# Fitting a minibinder to the strand and helix of a SPASM domain protein

This site mixes exposed strand backbone, hydrophobic side chains and charged groups. A binder must replace the hydrogen bonds it takes from water and cover the greasy surface without burying an unpaired charge. The target is a SPASM domain-containing protein from Pseudomonadota, possibly just one domain of it, and the binder is a 64-residue miniprotein. All structures and outcomes here are computed, not measured: each change in binding is a structure predictor's assessment of that variant's interface.

Target: MLPLVGSELSKPGHPMSIVTDWSVDPDDWGTFLAAVFEEWVNNDLGRVLVNLFETAVAQTMGYPSQLCVTAEFCGKALAIEHDGSVFSCDHFVYPEYRLGDIKQRPLSHMAFSTRQEAFGMSKRDSLPEYCRQCPYLTLCWGECPKNRLIRAPDGELGLNYLCPGIKHFFDYAAPILAGIAQVLTTQQQGR

Starting binder: MDDPRVRIFEDEDGDGYDRVVVEFPDEYDPDDEDRIYVDVLELGDDELRVTITTPDYSRTFIIR

This is the structural model for those sequences.
């Protein structure tokens, strides 16, 4: 499977022009995440559960992500449409991602089919080298392939267009996440 | 979590849904048909009634 990414999507009549008009600005996204994270750390830690940040703490401690967006692999969340068609993911409801008909095949068999396994593994396997060398790789995994619309700085296709914001967020958050993780590890080991 | 989870995407103002998403845990046994049952009825006009049943969960959705 090859995601639709890169400069071909920015040509006239492609989704990139529409995405630019209606998409989140990467820098605004990073600023937003940092602001919410700072509030959570300073005022809400231990009182309010924020799945994204708690998952990031767990990933910092070496556990796999419980969220598909930040997980190494995806593909275990199938979408059922009104005509009974089942798709690989609610973000990939296109003919080439149709797995079958819910009226004719068990949902679990579609979810664990060879085709669906390949879809899920492609999340990691299609990462550009820029991501593979990123210090935040194990916290990010490039996020959802639906957003891998631009070229990495070395020209390789498949970088998440939000990457500049995500990276700025982790520049701020990763040292703090490490501190939280160390405290929790000490508590798990006792005194 | 050992059992599949259901997430729903409701339509704007109706009691129907645009789509239903079922998420399986990584270590789910796909041949264990007792842990999820999906019953489907076509209602016409591009509507689908879906009942999803797990040991601790059962819910019916109208997808349109």
């Amino acid at each position: 499977m090859l995601p639709l990414v890169g400069s071909e999507l920015s040509k006239p009549g492609h989704p990139m022009s529409i995405v630019t008009d209606w998409s989140v600005d990467p820098d605004d996204w990073g600023t937003f995440l940092a602001a919410v994270f700072e509030e959570w750390v300073n005022n809400d830690l231990g009182r309010v559960l924020v799945n994204l940040f708690e998952t990031a703490v767990a990933q910092t401690m070496g556990y796999p992500s419980q969220l598909c967006v930040t997980a190494e692999f995806c593909g275990k969340a199938l979408a059922i449409e009104h005509d009974g068609s089942v798709f690989s993911c609610d973000h990939f409801v296109y003919p080439e991602y149709r797995l079958g008909d819910i009226k004719q095949r068990p949902l679990s068999h579609m979810a664990f089919s060879t085709r669906q396994e390949a879809f899920g593994m492609s999340k990691r396997d299609s990462l550009p080298e820029y991501c593979r060398q990123c210090p935040y790789l194990t916290l990010c995994w490039g996020e959802c392939p639906k957003n891998r619309l631009i070229r990495a700085p070395d020209g390789e296709l498949g970088l998440n267009y939000l990457c500049p914001g995500i990276k700025h967020f982790f520049d701020y958050a990763a040292p703090i996440l490490a501190g939280i993780a160390q405290v929790l590890t000490t508590q798990q080991q006792g005194r | 979590m050992d059992d599949p989870r259901v997430r729903i995407f409701e339509d704007e103002d109706g009691d129907g849904y645009d789509r239903v998403v079922v998420e399986f845990p990584d270590e789910y046994d796909p041949d264990d048909e007792d842990r999820i049952y999906v019953d489907v009825l076509e209602l016409g006009d591009d509507e689908l009634r879906v009942t999803i049943t797990t040991p601790d969960y059962s819910r019916t959705f109208i997808i349109r």

The binder's second strand pairs with the target backbone from K76 to I80, and the loop that follows lies against the target helix bearing L107, S108, A111 and F112. Residues numbered above 64 belong to the target; the rest are the binder's unless stated otherwise. Each trial is made from, and compared with, the best design so far, called the reference.

## Trial 1: D18S/V20I/I63L

On the second strand, D18 grazes E81 and V20 hydrogen-bonds to I80 through the backbone. I63, on the last strand, rests against I80, E81 and H82.

Predicted affinity is higher, and this variant becomes the reference. S18 adds a backbone hydrogen bond with H82, I20 keeps the one with I80, and L63 contacts only H82. Removing a carboxylate beside E81 may let the strand pairing extend, outweighing a lost E42–K103 salt bridge, though no mutation is tested alone.

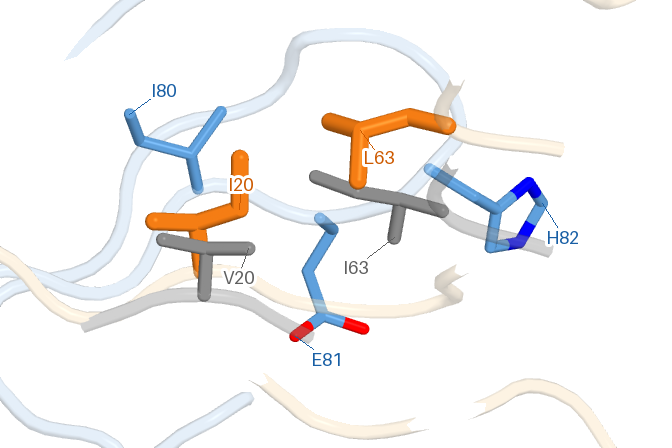
I63L and V20I near target I80, E81 and H82, with old side chains gray, new ones orange and target residues blue. These views use one predicted model apiece and draw its polar contacts as dashes; only those that persist from model to model count as bonds in the text.

## Trial 2: V21Y/F24D/L63Q

V21 lies over A77, A79 and D90. F24, in the loop, bonds to the K76 backbone and nestles against L107, S108, A111 and F112, while L63 touches H82.

The variant is predicted to bind far worse, and the model cannot place it reliably. A carboxylate on the hydrophobic helix face is a plausible cause, as is crowding by tyrosine at 21.

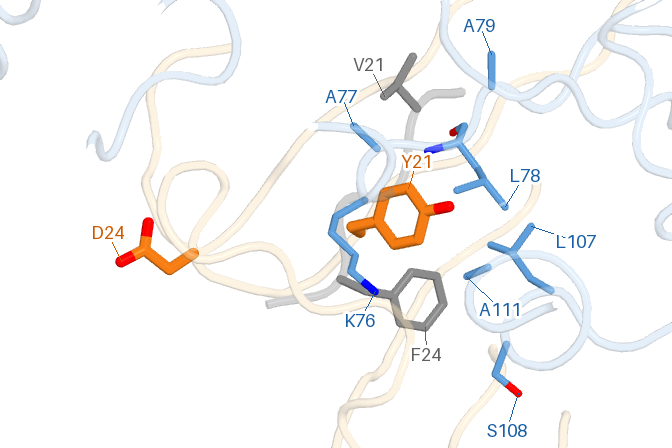
F24D and V21Y, laid onto the reference pose, with target K76 to A79, L107, S108 and A111.

## Trial 3: I8A/V50F

Neither I8, on the first strand, nor V50, on the fourth, has a persistent target contact.

The modelled interaction gets stronger, and both mutations are carried forward. F50 reaches I80, which V22 now also touches, while A8 stays out of contact. The larger ring probably fills space beside the hydrophobic I80, although an indirect effect of I8A is possible.

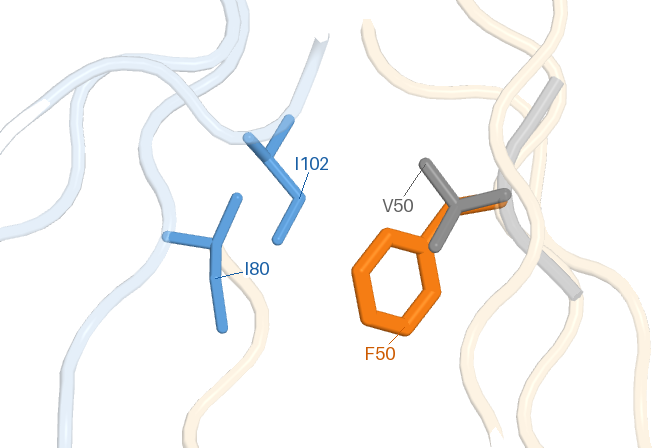
V50F with target I80 and I102.

## Trial 4: S18T/F24I/D26E

S18 and F24 hold opposite ends of the backbone pairing, and F24 also covers the helix. D26, in the loop, only brushes K76 and F112.

This is a much poorer predicted binder. T18 loses the H82 hydrogen bond, E26 has no lasting contact, and I24 keeps the K76 bond but touches only F112 on the helix. Isoleucine seems unable to match the ring's coverage, and the other end of the pairing loosens too.

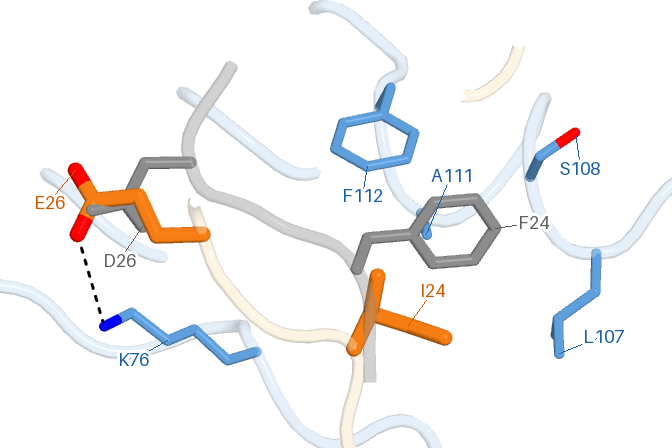
F24I and D26E with target K76, L107, S108, A111 and F112.

## Trial 5: I20V/E42D/L48S/L63I

In the reference, I20 both bonds to and leans on I80. E42 and L48, on the third and fourth strands, touch K103, and L63 meets H82.

Predicted affinity is much lower. V20 keeps only the backbone bond, D42 and S48 drop out of contact, and I63 still reaches H82. The shorter side chains probably leave I80 and the aliphatic stem of K103 less covered.

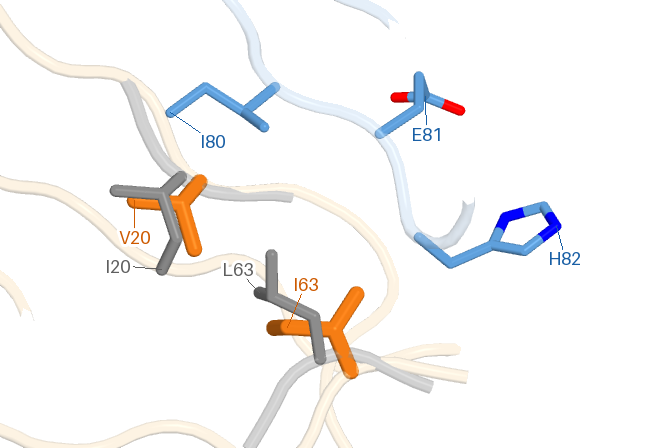
I20V and L63I with target I80, E81 and H82.

## Trial 6: R7G/Y28L/F50I

R7, on the first strand, forms a salt bridge with D90. Y28, in the loop, sits against S108 and F112, and F50 against I80.

The combination is predicted to destabilize the complex severely, and no dependable binding geometry emerges. Losing both rings may matter, and glycine could weaken the binder's sheet, but these effects cannot be separated.

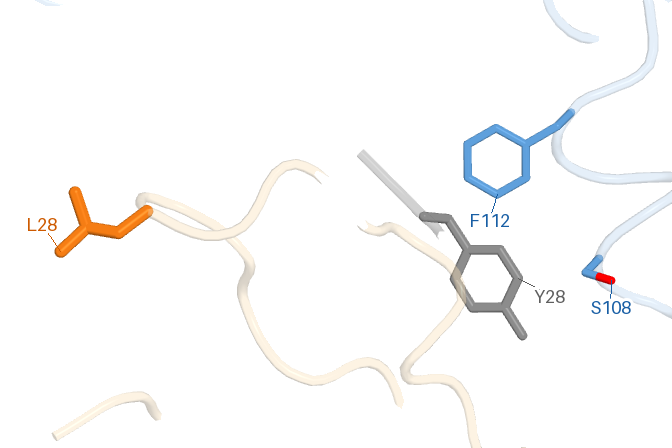
Y28L, laid onto the reference pose, with target S108 and F112.

## Trial 7: Y28L/L48I

Y28 contacts S108 and F112 on the helix, while L48 lies against K103.

The modelled interaction gets much weaker. L28 retains F112 but not S108, and I48 adds D83 to its K103 contact. Elsewhere, the R7–D90 salt bridge and the V22–I80 contact disappear. Leucine may fit the helix less well than a flat ring, or branching at 48 may shift the sheet.

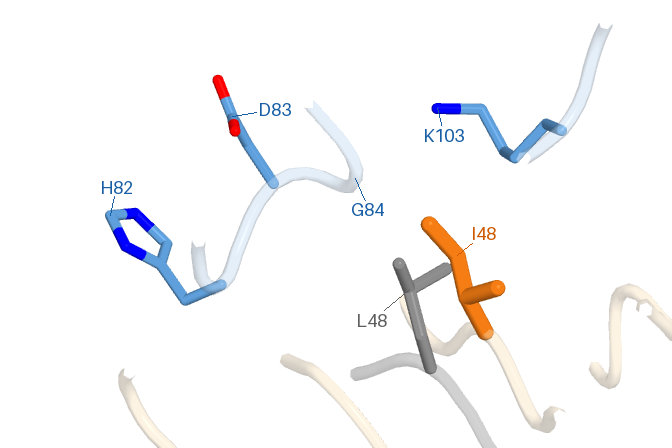
L48I with target H82, D83, G84 and K103.

## Trial 8: R19K/E42R

R19, on the pairing strand, makes a salt bridge with E81 and a hydrogen bond to the D90 backbone. E42 touches K103.

The variant is predicted to bind worse. K19 keeps the D90 bond and touches E81 without a salt bridge. R42 finds a new one with D101, while the R7–D90 bridge and L48–K103 contact go. With gains and losses mixed, the contacts do not identify a cause.

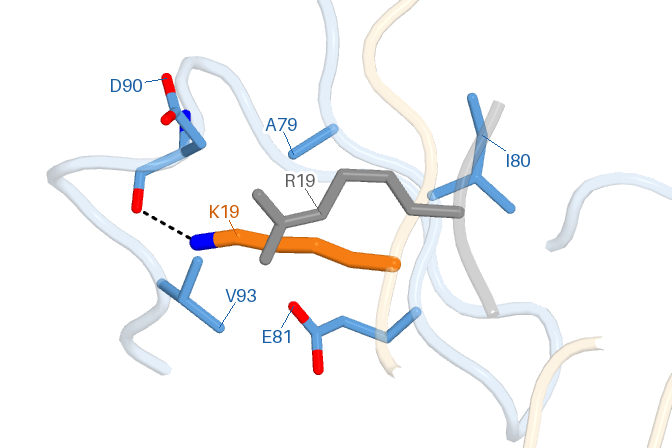
R19K with target A79, I80, E81, D90 and V93.

## Trial 9: V21H/E23Q/L48I

V21 covers A77, A79 and D90, E23 on the same strand lies along K76 and A77, and L48 touches K103.

Predicted affinity is lower. H21 retains only D90, Q23 only A77, and I48 trades K103 for D83. A compact hydrophobic residue probably suits the two alanines better than a polar ring, and Q23 gives up a charge complementary to K76.

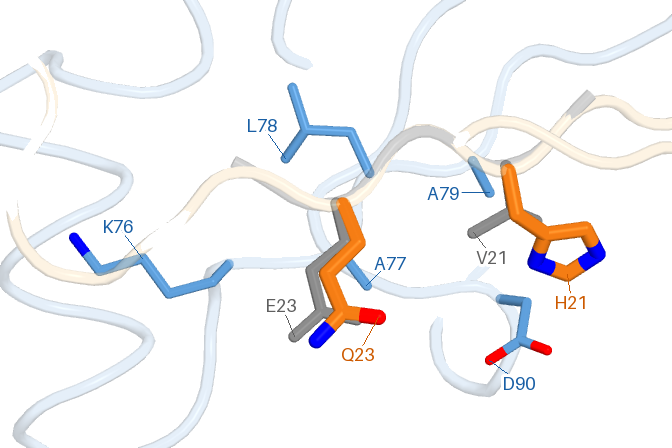
V21H and E23Q with target K76 to A79 and D90.

## Trial 10: R7K/F9A/R19M/L63M

R7 and R19 form salt bridges with D90 and E81 respectively, and R19 also bonds to the D90 backbone. F9, on the first strand, skims D90, and L63 contacts H82.

The result is a better predicted binder and becomes the reference. Both salt bridges go: K7 only grazes C68 and A77, and M19 lies across A79, E81 and D90. A9 makes no lasting contact, and M63 stays on H82. In the loop, P30 settles against S108 and F112, and D34 hydrogen-bonds to S108. Methionine's flexible, nonpolar chain may suit the surface around A79, and the loop may sit better, but the credit belongs to the set.

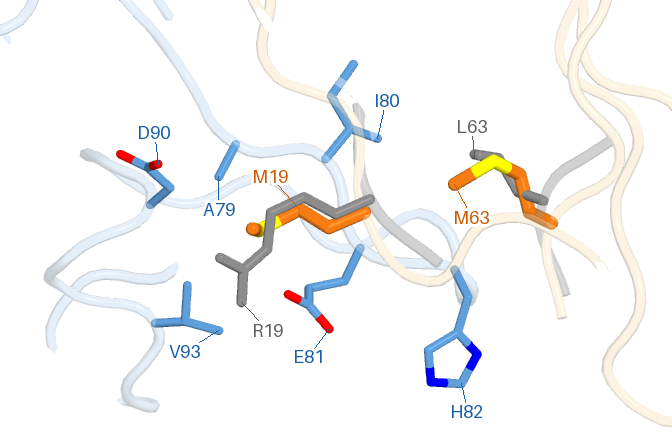
R19M and L63M with target A79 to H82, D90 and V93.

## Trial 11: S18R/M63Q

Both positions meet H82, S18 through its backbone hydrogen bond and M63 through side-chain contact.

Predicted affinity is far lower. Q63 still touches H82, but R18 loses the bond and only skirts I80, E81 and H82. The distant P30 and D34 contacts with the helix vanish too, suggesting that a disturbance at this end shifts the whole binder.

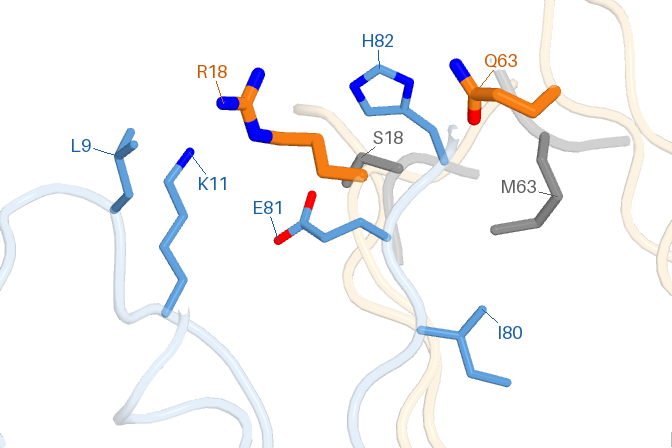
S18R and M63Q with target L9, K11, I80, E81 and H82.

## Trial 12: V22S/I36G/R64Y

V22, in the middle of the pairing, bonds to the L78 backbone and touches L107. The loop residue I36 has a marginal contact with L107, as does the terminal R64 with H82.

The variant is predicted to bind much worse, with its position on the target left uncertain. Serine and glycine remove hydrophobic bulk near L107 and favor sheet structure less, so both interface and fold may suffer.

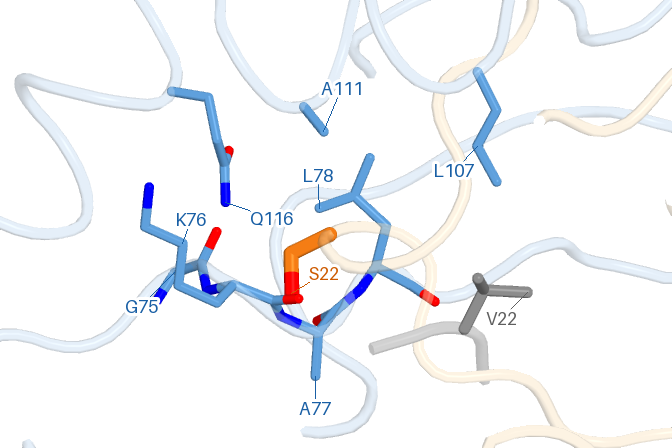
V22S, laid onto the reference pose, with target G75 to L78, L107, A111 and Q116.

## Trial 13: Y17Q/E23N

Y17, at the start of the pairing strand, lightly touches H82, and E23 rests on A77.

The modelled interaction gets far weaker. Q17 and N23 keep those same contacts, and S108 merely exchanges P30 for Y28, so the contacts do not explain the size of the drop. Lost charge near K76 or asparagine's low strand propensity could contribute.

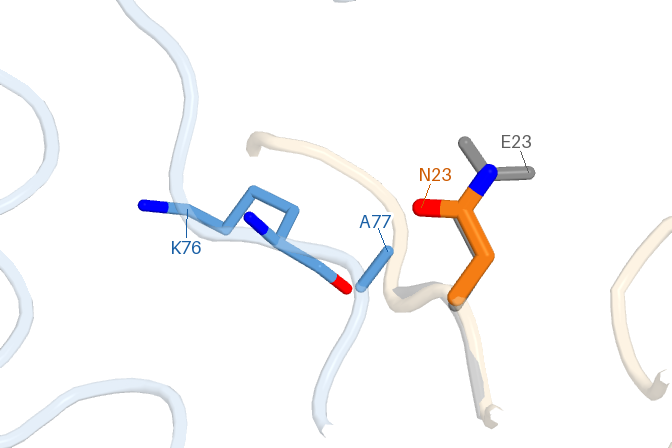
E23N with target K76 and A77.

## Trial 14: Y17S/Y28S/F50L

Y17 is at the fringe of H82, Y28 lies on F112, and F50 now spans I80 and I102.

This is a poorer predicted binder. S17 still brushes H82, but S28 leaves the target, L50 reaches only I80, and P30 and D34 lose their hold on the helix. The smaller side chains probably leave hydrophobic surface uncovered at both F112 and I102.

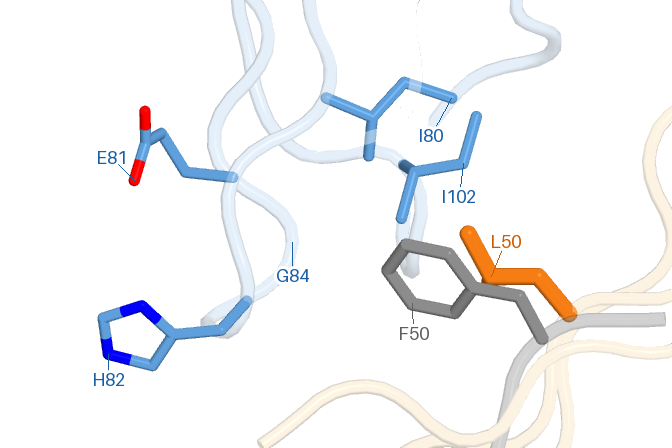
F50L with target I80, E81, H82, G84 and I102.

## Trial 15: Y17W/Y28D/E42M

Y28 contacts F112, while Y17 and E42 make only glancing contact with H82 and K103 respectively.

These mutations are predicted to destabilize the complex greatly, and the model settles on no trustworthy pose. Aspartate is a poor partner for the F112 ring and adds charge to an already acidic loop, though the other mutations may share the blame.

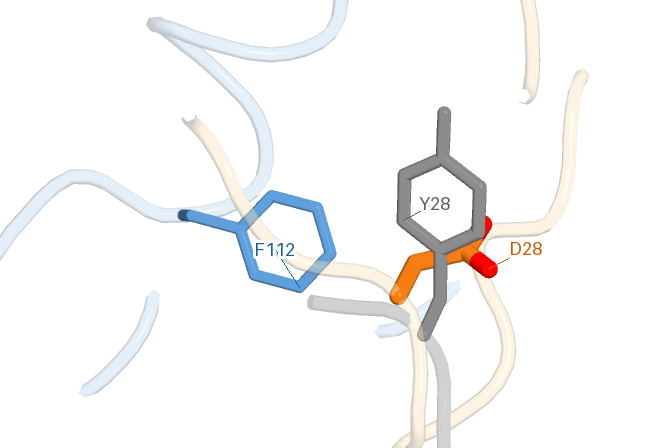
Y28D, laid onto the reference pose, with target F112.

## Trial 16: S18E/F24I

S18 bonds to the H82 backbone, and F24 bonds to K76 while covering L107, S108, A111 and F112.

Predicted affinity is much lower. Both backbone bonds survive, but I24 misses L107 and S108, and P30 and D34 also let go of S108. As in trial 4, isoleucine appears to cover too little of the helix. E18 may also be repelled by E81.

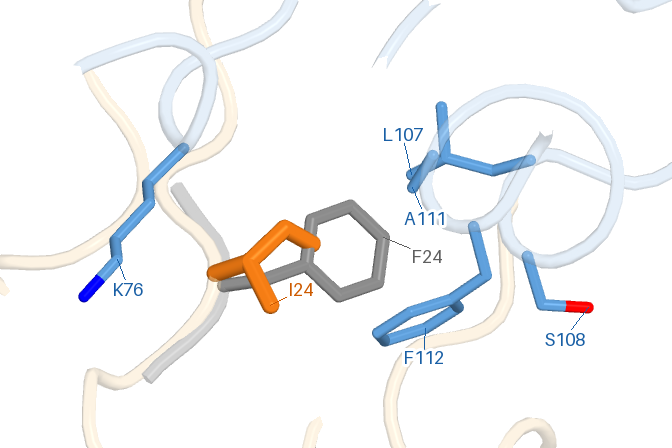
F24I with target K76, L107, S108, A111 and F112.

## The final design

The best design is the trial 10 variant, which differs from the start by R7K/I8A/F9A/D18S/R19M/V20I/V50F/I63M. It is predicted to bind far better than the starting design, and its interface is modelled with confidence.

Final binder: MDDPRVKAAEDEDGDGYSMIVVEFPDEYDPDDEDRIYVDVLELGDDELRFTITTPDYSRTFIMR

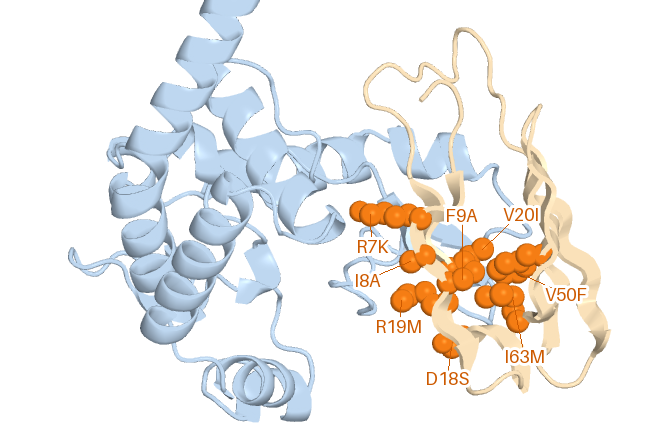
The whole final complex, with the target pale blue, the binder pale orange and side chains that differ from the start as orange spheres.

## What this target wants from a binder

The predictions favor a strand whose backbone pairs with H82, I80, L78 and K76 through binder positions 18, 20, 22 and 24. Along it, they favor a small serine at 18, compact hydrophobic residues at 20 to 22, and glutamate at 23 near K76. Methionine serves at 19 over A79, and the salt bridges to E81 and D90 appear dispensable.

Beside that strand, the modelled interface depends on hydrophobic cover. F24 spans the helix face, Y28 and P30 meet F112, and D34 bonds to S108. V38, V40 and F50 between them cover I80, I102, K103 and L107, while L48 sits by D83 and methionine or leucine at 63 meets H82.

The predictions disfavor replacing the rings at 24, 28 and 50 with smaller or charged groups, enlarging position 18, and putting polar residues at 21, 22 or 63. Every trial combines mutations, so these preferences are inferences from the pattern across variants.